Biochemist: A phenylalanine sits in a loop-and-helix patch crowded with acidic side chains on this Bacteroidota 3'-5' exonuclease, and a 73-residue minibinder is modelled against it.

The target is MNFIVYDLEATCWEGRPPNKTQEIIEIGAISINGYGEVTGSFNKFIRPVLNPNLSLFCRDLTSIEQEYVDRSNEFPEVIEHFQDWAEIFDEDYLLCSWGAFDRKMLIQDCELHGMEWEWAEHHLNVKKEYARMRGLRRPRGLRAAVEKEGFEFTGTHHRAIDDAENLAKLFIKYLDEWQY

The starting binder is QRELTLEQYERLIEALLERGARHGLEERMAKYVAKYKRRRAAARTEAEAVKVARGRYERLRQLVGYYVPKAEQ

This is the structural model for those sequences.
Amino acid sequence: MNFIVYDLEATCWEGRPPNKTQEIIEIGAISINGYGEVTGSFNKFIRPVLNPNLSLFCRDLTSIEQEYVDRSNEFPEVIEHFQDWAEIFDEDYLLCSWGAFDRKMLIQDCELHGMEWEWAEHHLNVKKEYARMRGLRRPRGLRAAVEKEGFEFTGTHHRAIDDAENLAKLFIKYLDEWQY
Amino acid sequence: QRELTLEQYERLIEALLERGARHGLEERMAKYVAKYKRRRAAARTEAEAVKVARGRYERLRQLVGYYVPKAEQ
């Protein structure tokens, strides 16, 4: 089993205007084997096509600069590289993220670009499973959960690779307990 | 049919490589062909060989499906 623990950043606007479609602009991921060993990492920015100029709100929230996305490939090329790195065609895998947003975004952006999306259905919502496993009445944010489990939250929150690394800490601790 | 035979996957792979080459994808496909050859040579059982061939077929099918116009597929 190849566990792909990942996080996404997407274009966003203050007030969430209904006429704006979010697009993925960063993917960060950690690969973990069935023994709980980290086997690799992936971090890429993605140039958005519907709204190529990042809002000030988005830049402030994510710390992603406009030049990072301007110099990057578009979603089809980046996701091909991600799929190859994750070995999704070659190994049994499970995509793991904190919440439901990341899966929705993978599917949405695959659809936007006319790409098949069924590979993203092999997915675990770790936030939901953590709440179930711990008997929580409501889900917790990633930082709160990581710190609750005795880990230091490291790096810059809302940067995809840093959030993926912190999620990986919690994921590995309970590797034998997730239900998927 | 849920799972194809090794021979069936190989025929499909050959057809995809032919179609991709006609549409200028030969260089783009080369890394996947090389990876397939290496993994196929390392397969020790029929089940492993089928898994390797399926993975190559699915990668190539998605690549050709994206870059070759739908009317020519």

Structural biologist: That is the target's F89, with E80, D84, D90, E91 and E116 sharing the site. The binder faces them with its second and third helices. Every structure and outcome here is computed, not measured.

Biochemist: After R59→M, how well does the binder bind?

Structural biologist: Probably far less well. In the starting design, our first template, R59 on helix 3 forms a salt bridge with the target's D84, hydrogen-bonds to Q83 and lies against F89. Methionine offers packing alone, and the mutant finds no reliable pose. This template seems to depend on those polar links.

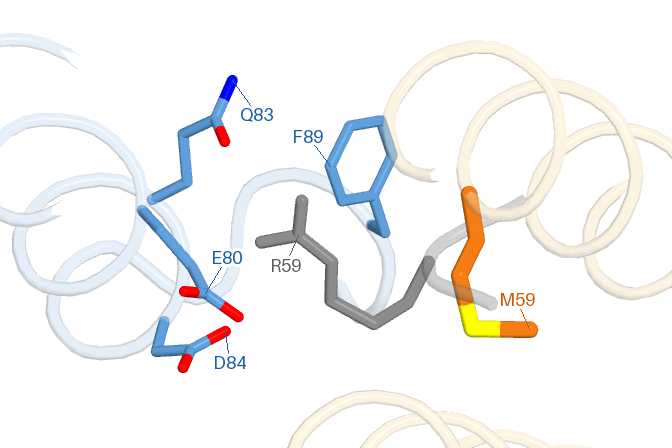
R59→M near the target's E80, Q83, D84 and F89, with the old side chain gray, the new one orange and target residues blue. The close-ups each come from a single predicted structure, whose polar contacts are dashed; only those that persist from model to model count as bonds in the text.

Biochemist: Would Y32→F disrupt binding?

Structural biologist: Yes, the prediction is severe disruption. Y32, on helix 2, hydrogen-bonds to the target's E80 and D84 and rests against D84. Phenylalanine lacks only the hydroxyl, yet no convincing complex remains, which suggests that a donor matters between these acids.

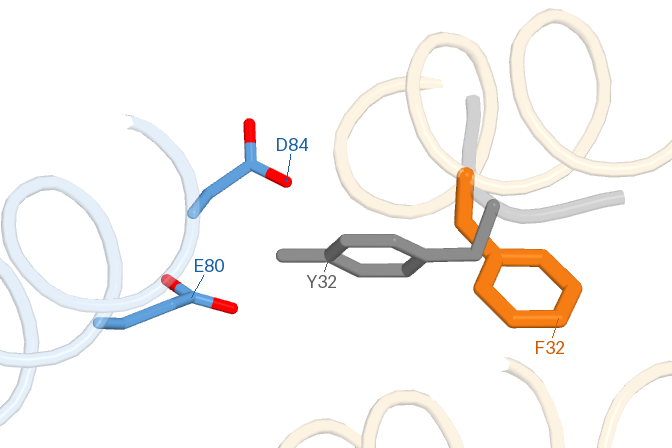
Y32→F beside the target's E80 and D84.

Biochemist: Can you tell me whether R56→Q/L63→A makes a weaker binder?

Structural biologist: Yes, a much weaker one is predicted. Both are on helix 3, where R56 pairs with the target's D90 and L63 only grazes E80. Glutamine gives up the charge and alanine most of the bulk. The placement becomes uncertain, and either change could be responsible.

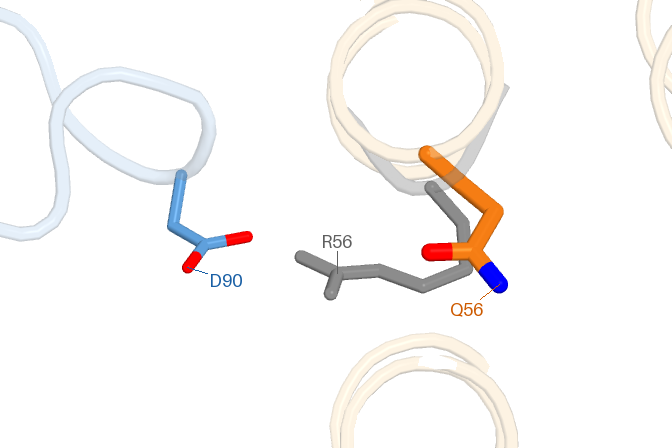
R56→Q with the target's D90.

Biochemist: Is binding impaired by R59→E?

Structural biologist: Yes, badly impaired in the model, with no dependable pose. Glutamate puts a negative charge where arginine pairs with the target's D84, so attraction plausibly turns into repulsion.

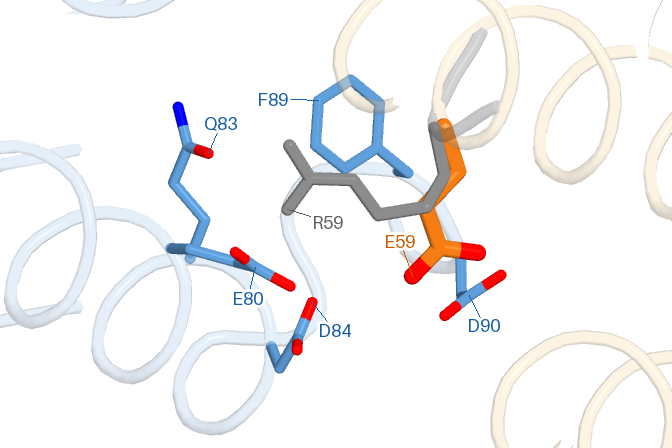
R59→E laid onto the earlier pose, among the target's E80, Q83, D84, F89 and D90.

Biochemist: How does the binder fare with Q62→L?

Structural biologist: It probably binds about as well as before. Q62, on helix 3, touches the target's F89 and E116 and hydrogen-bonds to E116. Leucine keeps the packing without the bond. Meanwhile D84 loses its polar links to the binder's K31, Y32 and R59 and gains K35. The bond to E116 looks dispensable, but with no gain the template keeps glutamine.

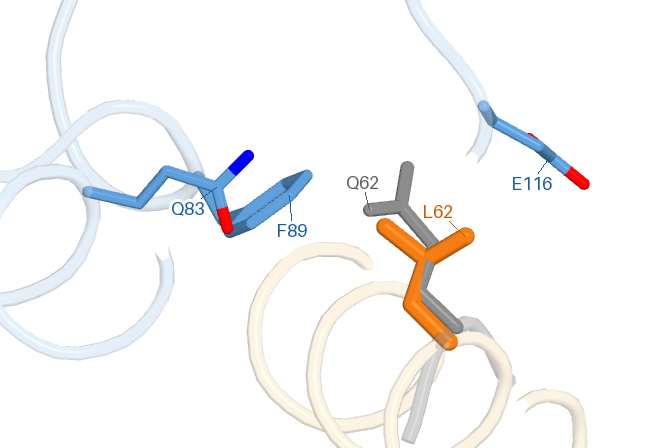
Q62→L near the target's Q83, F89 and E116.

Biochemist: Would E72→L disrupt binding to the target?

Structural biologist: No, predicted binding is greatly enhanced, and this mutant becomes the template. Position 72 lies at the far end of helix 3, and neither side chain keeps steady contact with the target, so contacts don't explain it. Shedding a negative charge may suit so acidic a partner, but that is conjecture.

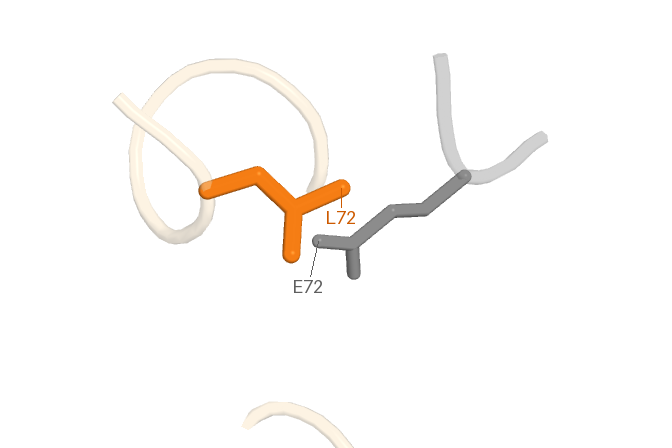
E72→L, with the old binder laid onto the new pose and no target residue close enough to draw.

Biochemist: I wonder whether R28→L weakens the binder.

Structural biologist: Yes, it is expected to be far weaker. R28, on helix 2, makes a salt bridge with the target's E80. Leucine is shorter and uncharged, and the model can no longer place the binder with confidence. I infer that this pairing helps anchor the helix.

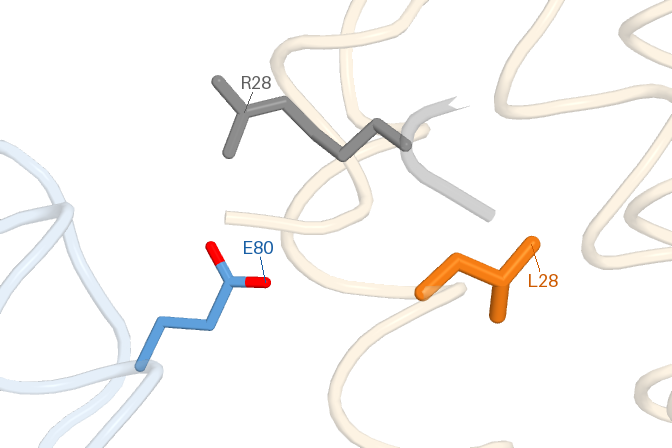
R28→L laid onto the earlier pose, beside the target's E80.

Biochemist: Does E58→G impair binding?

Structural biologist: Not at all; the model has it enhanced. E58, on helix 3, leans on the target's F89, which glycine hardly reaches. Elsewhere the binder's Y36 now packs against D90 and hydrogen-bonds to it. Removing an acid, or making room, may let the helices settle better. G58 joins the template.

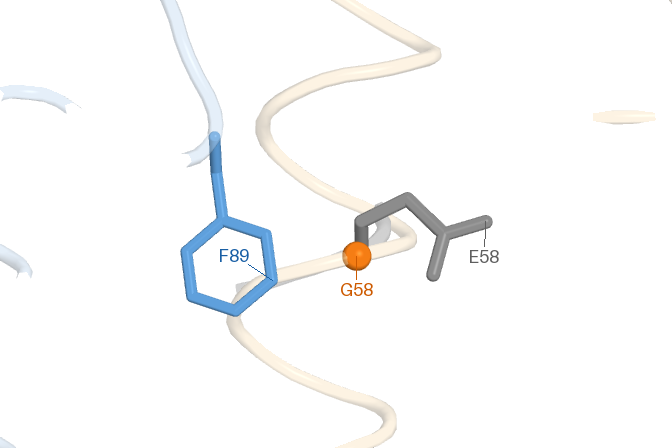
E58→G next to the target's F89.

Biochemist: After K31→P/R59→M, how well does it bind?

Structural biologist: Probably better than before, and both changes are carried forward. On helix 2, proline gives up K31's salt bridge to the target's D84. M59 trades arginine's polar links for packing against E80, D84 and F89. The binder's K35 moves from D90 to D84, R56 bridges D84 and D90, and Y32 and Y36 lose their hydrogen bonds to D84 and D90, respectively.

Methionine may be tolerable now because other basic residues attend to D84. But R59→M alone fails in the starting design, and this mutant also carries P31, G58 and L72, so neither new change can take the credit.

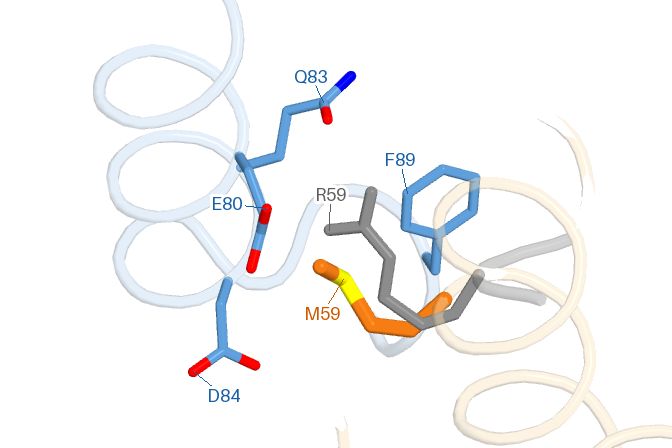
R59→M among the target's E80, Q83, D84 and F89.

Biochemist: Would R39→N/R56→K disrupt binding?

Structural biologist: Yes, predicted binding drops. R39, on helix 2, pairs with the target's E87 and D90, and R56 with D84 and D90. Neither replacement holds a steady contact, although lysine keeps the charge. The binder's K35 and Y36 pick up D90, while Y66 slips from H113 and G114. Arginine's reach and broad tip may matter, but I can't apportion the loss.

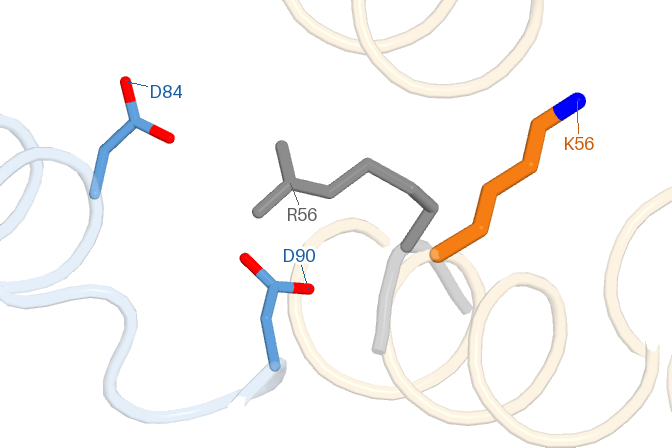
R56→K with the target's D84 and D90.

Biochemist: Tell me whether Y66→R makes it a weaker binder.

Structural biologist: Yes, weaker by prediction. Y66, late in helix 3, lies against the target's P76, G114 and M115 and hydrogen-bonds to the backbone of H113. Arginine retains only P76. The binder's Y32 also loses its bond to E80, though K35 gains one to D84's backbone. This less charged corner seems to suit an aromatic ring better than another cation.

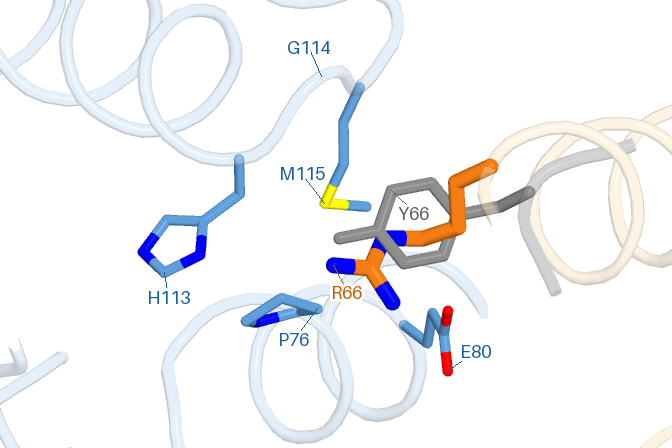
Y66→R near the target's P76, E80, H113, G114 and M115.

Biochemist: Is binding impaired by Q62→F/Y67→R?

Structural biologist: Yes, the computed loss is large, and no credible pose emerges. In this template Q62 hydrogen-bonds to the target's Q83 and touches F89, while Y67, also on helix 3, brushes P76, E77 and E80. Leucine is tolerated at 62 in the starting design, so lost polarity alone is a doubtful explanation. The ring may be too bulky, or losing Y67 may be the trouble.

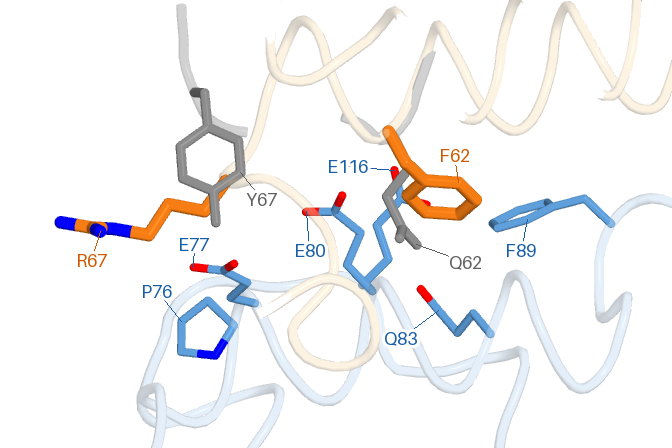
Q62→F/Y67→R laid onto the earlier pose, with the target's P76, E77, E80, Q83, F89 and E116.

Biochemist: How well does it bind with Y32→F/G58→Q?

Structural biologist: Probably far less well. F32 still rests on the target's D84 but loses tyrosine's packing and hydrogen bond with E80. Q58 regains packing on F89, while the binder's M59 leaves D84. New contacts from R28 to E77 and from K35 to D84 don't compensate. The result agrees with Y32→F alone, although refilling position 58 may contribute.

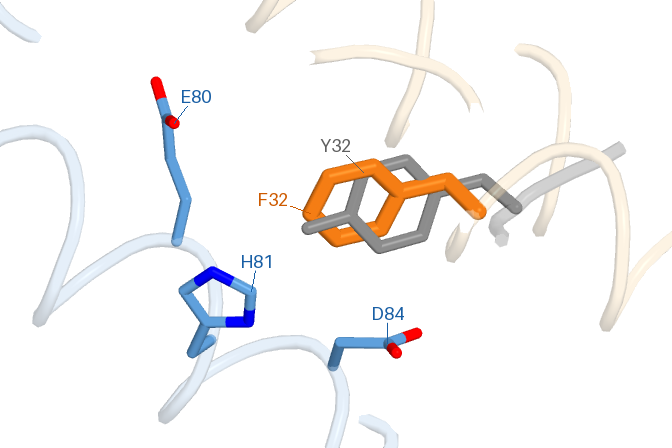
Y32→F beside the target's E80, H81 and D84.

Biochemist: Would K51→R disturb binding?

Structural biologist: Yes, modelled binding suffers. K51, on helix 3, forms a salt bridge with the target's E91. Arginine carries the same charge but finds no lasting partner, and the binder's R28 merely adds packing on E77. Lysine's geometry apparently fits this spot better.

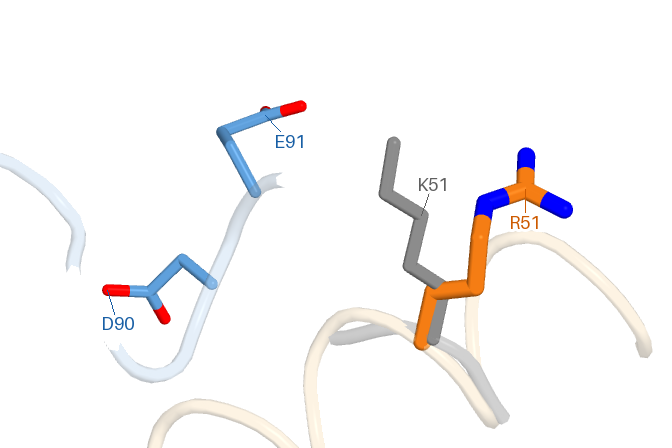
K51→R near the target's D90 and E91.

Biochemist: And does Y32→K give a weaker binder?

Structural biologist: Yes, weaker in the prediction. Lysine keeps tyrosine's packing on the target's E80 and D84 and forms salt bridges with them, while the binder's R28 gains contact with E77 and K35 with D84's backbone. The contacts alone don't explain the drop. Given the phenylalanine mutants, I suspect the position needs both a rigid ring and a donor.

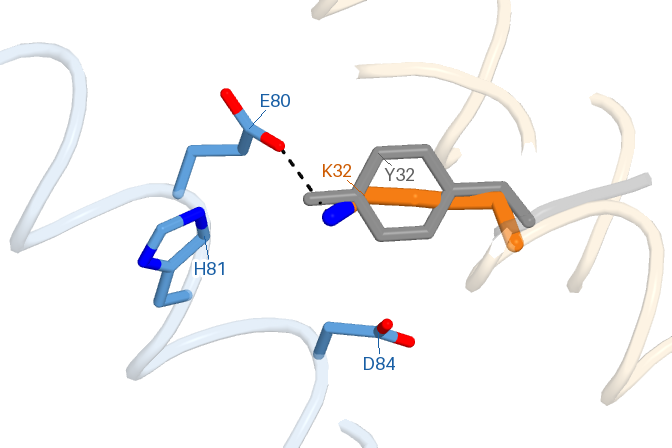
Y32→K beside the target's E80, H81 and D84.

Biochemist: Which design is best overall?

Structural biologist: The template carrying K31→P/E58→G/R59→M/E72→L. It has a confidently modelled interface and is predicted to bind far better than the starting design.

Its sequence is QRELTLEQYERLIEALLERGARHGLEERMAPYVAKYKRRRAAARTEAEAVKVARGRYGMLRQLVGYYVPKALQ

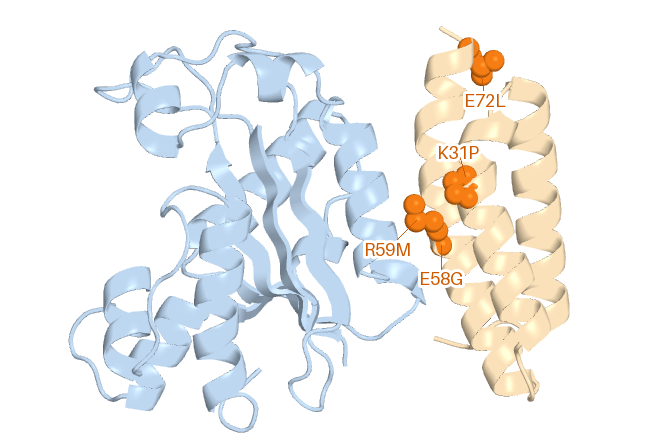
The whole final complex, with the target pale blue, the binder pale orange and side chains that differ from the start as orange spheres.

Biochemist: So what does this target want from a binder?

Structural biologist: The predictions favor well-placed positive charges facing its acids: binder R28 for E80, K51 for E91, and R39 and R56, judged only in combined changes, for E87, D90 and D84. K35 and R61 also pair with D84 and E116, though neither is tested. Tyrosine is preferred at 32, between E80 and D84, and at 66, against P76 and the H113 to M115 stretch.

Around the target's F89, the favored arrangement is glycine at 58, glutamine at 62, where leucine may also serve, and methionine at 59, the last only alongside P31 and the other retained changes. Away from the interface, leucine is preferred to glutamate at 72.

The predictions argue against acids at 58 and 59, removing the charge at 28 or the hydroxyl at 32, replacing either of those tyrosines with a cation, and treating lysine and arginine as interchangeable.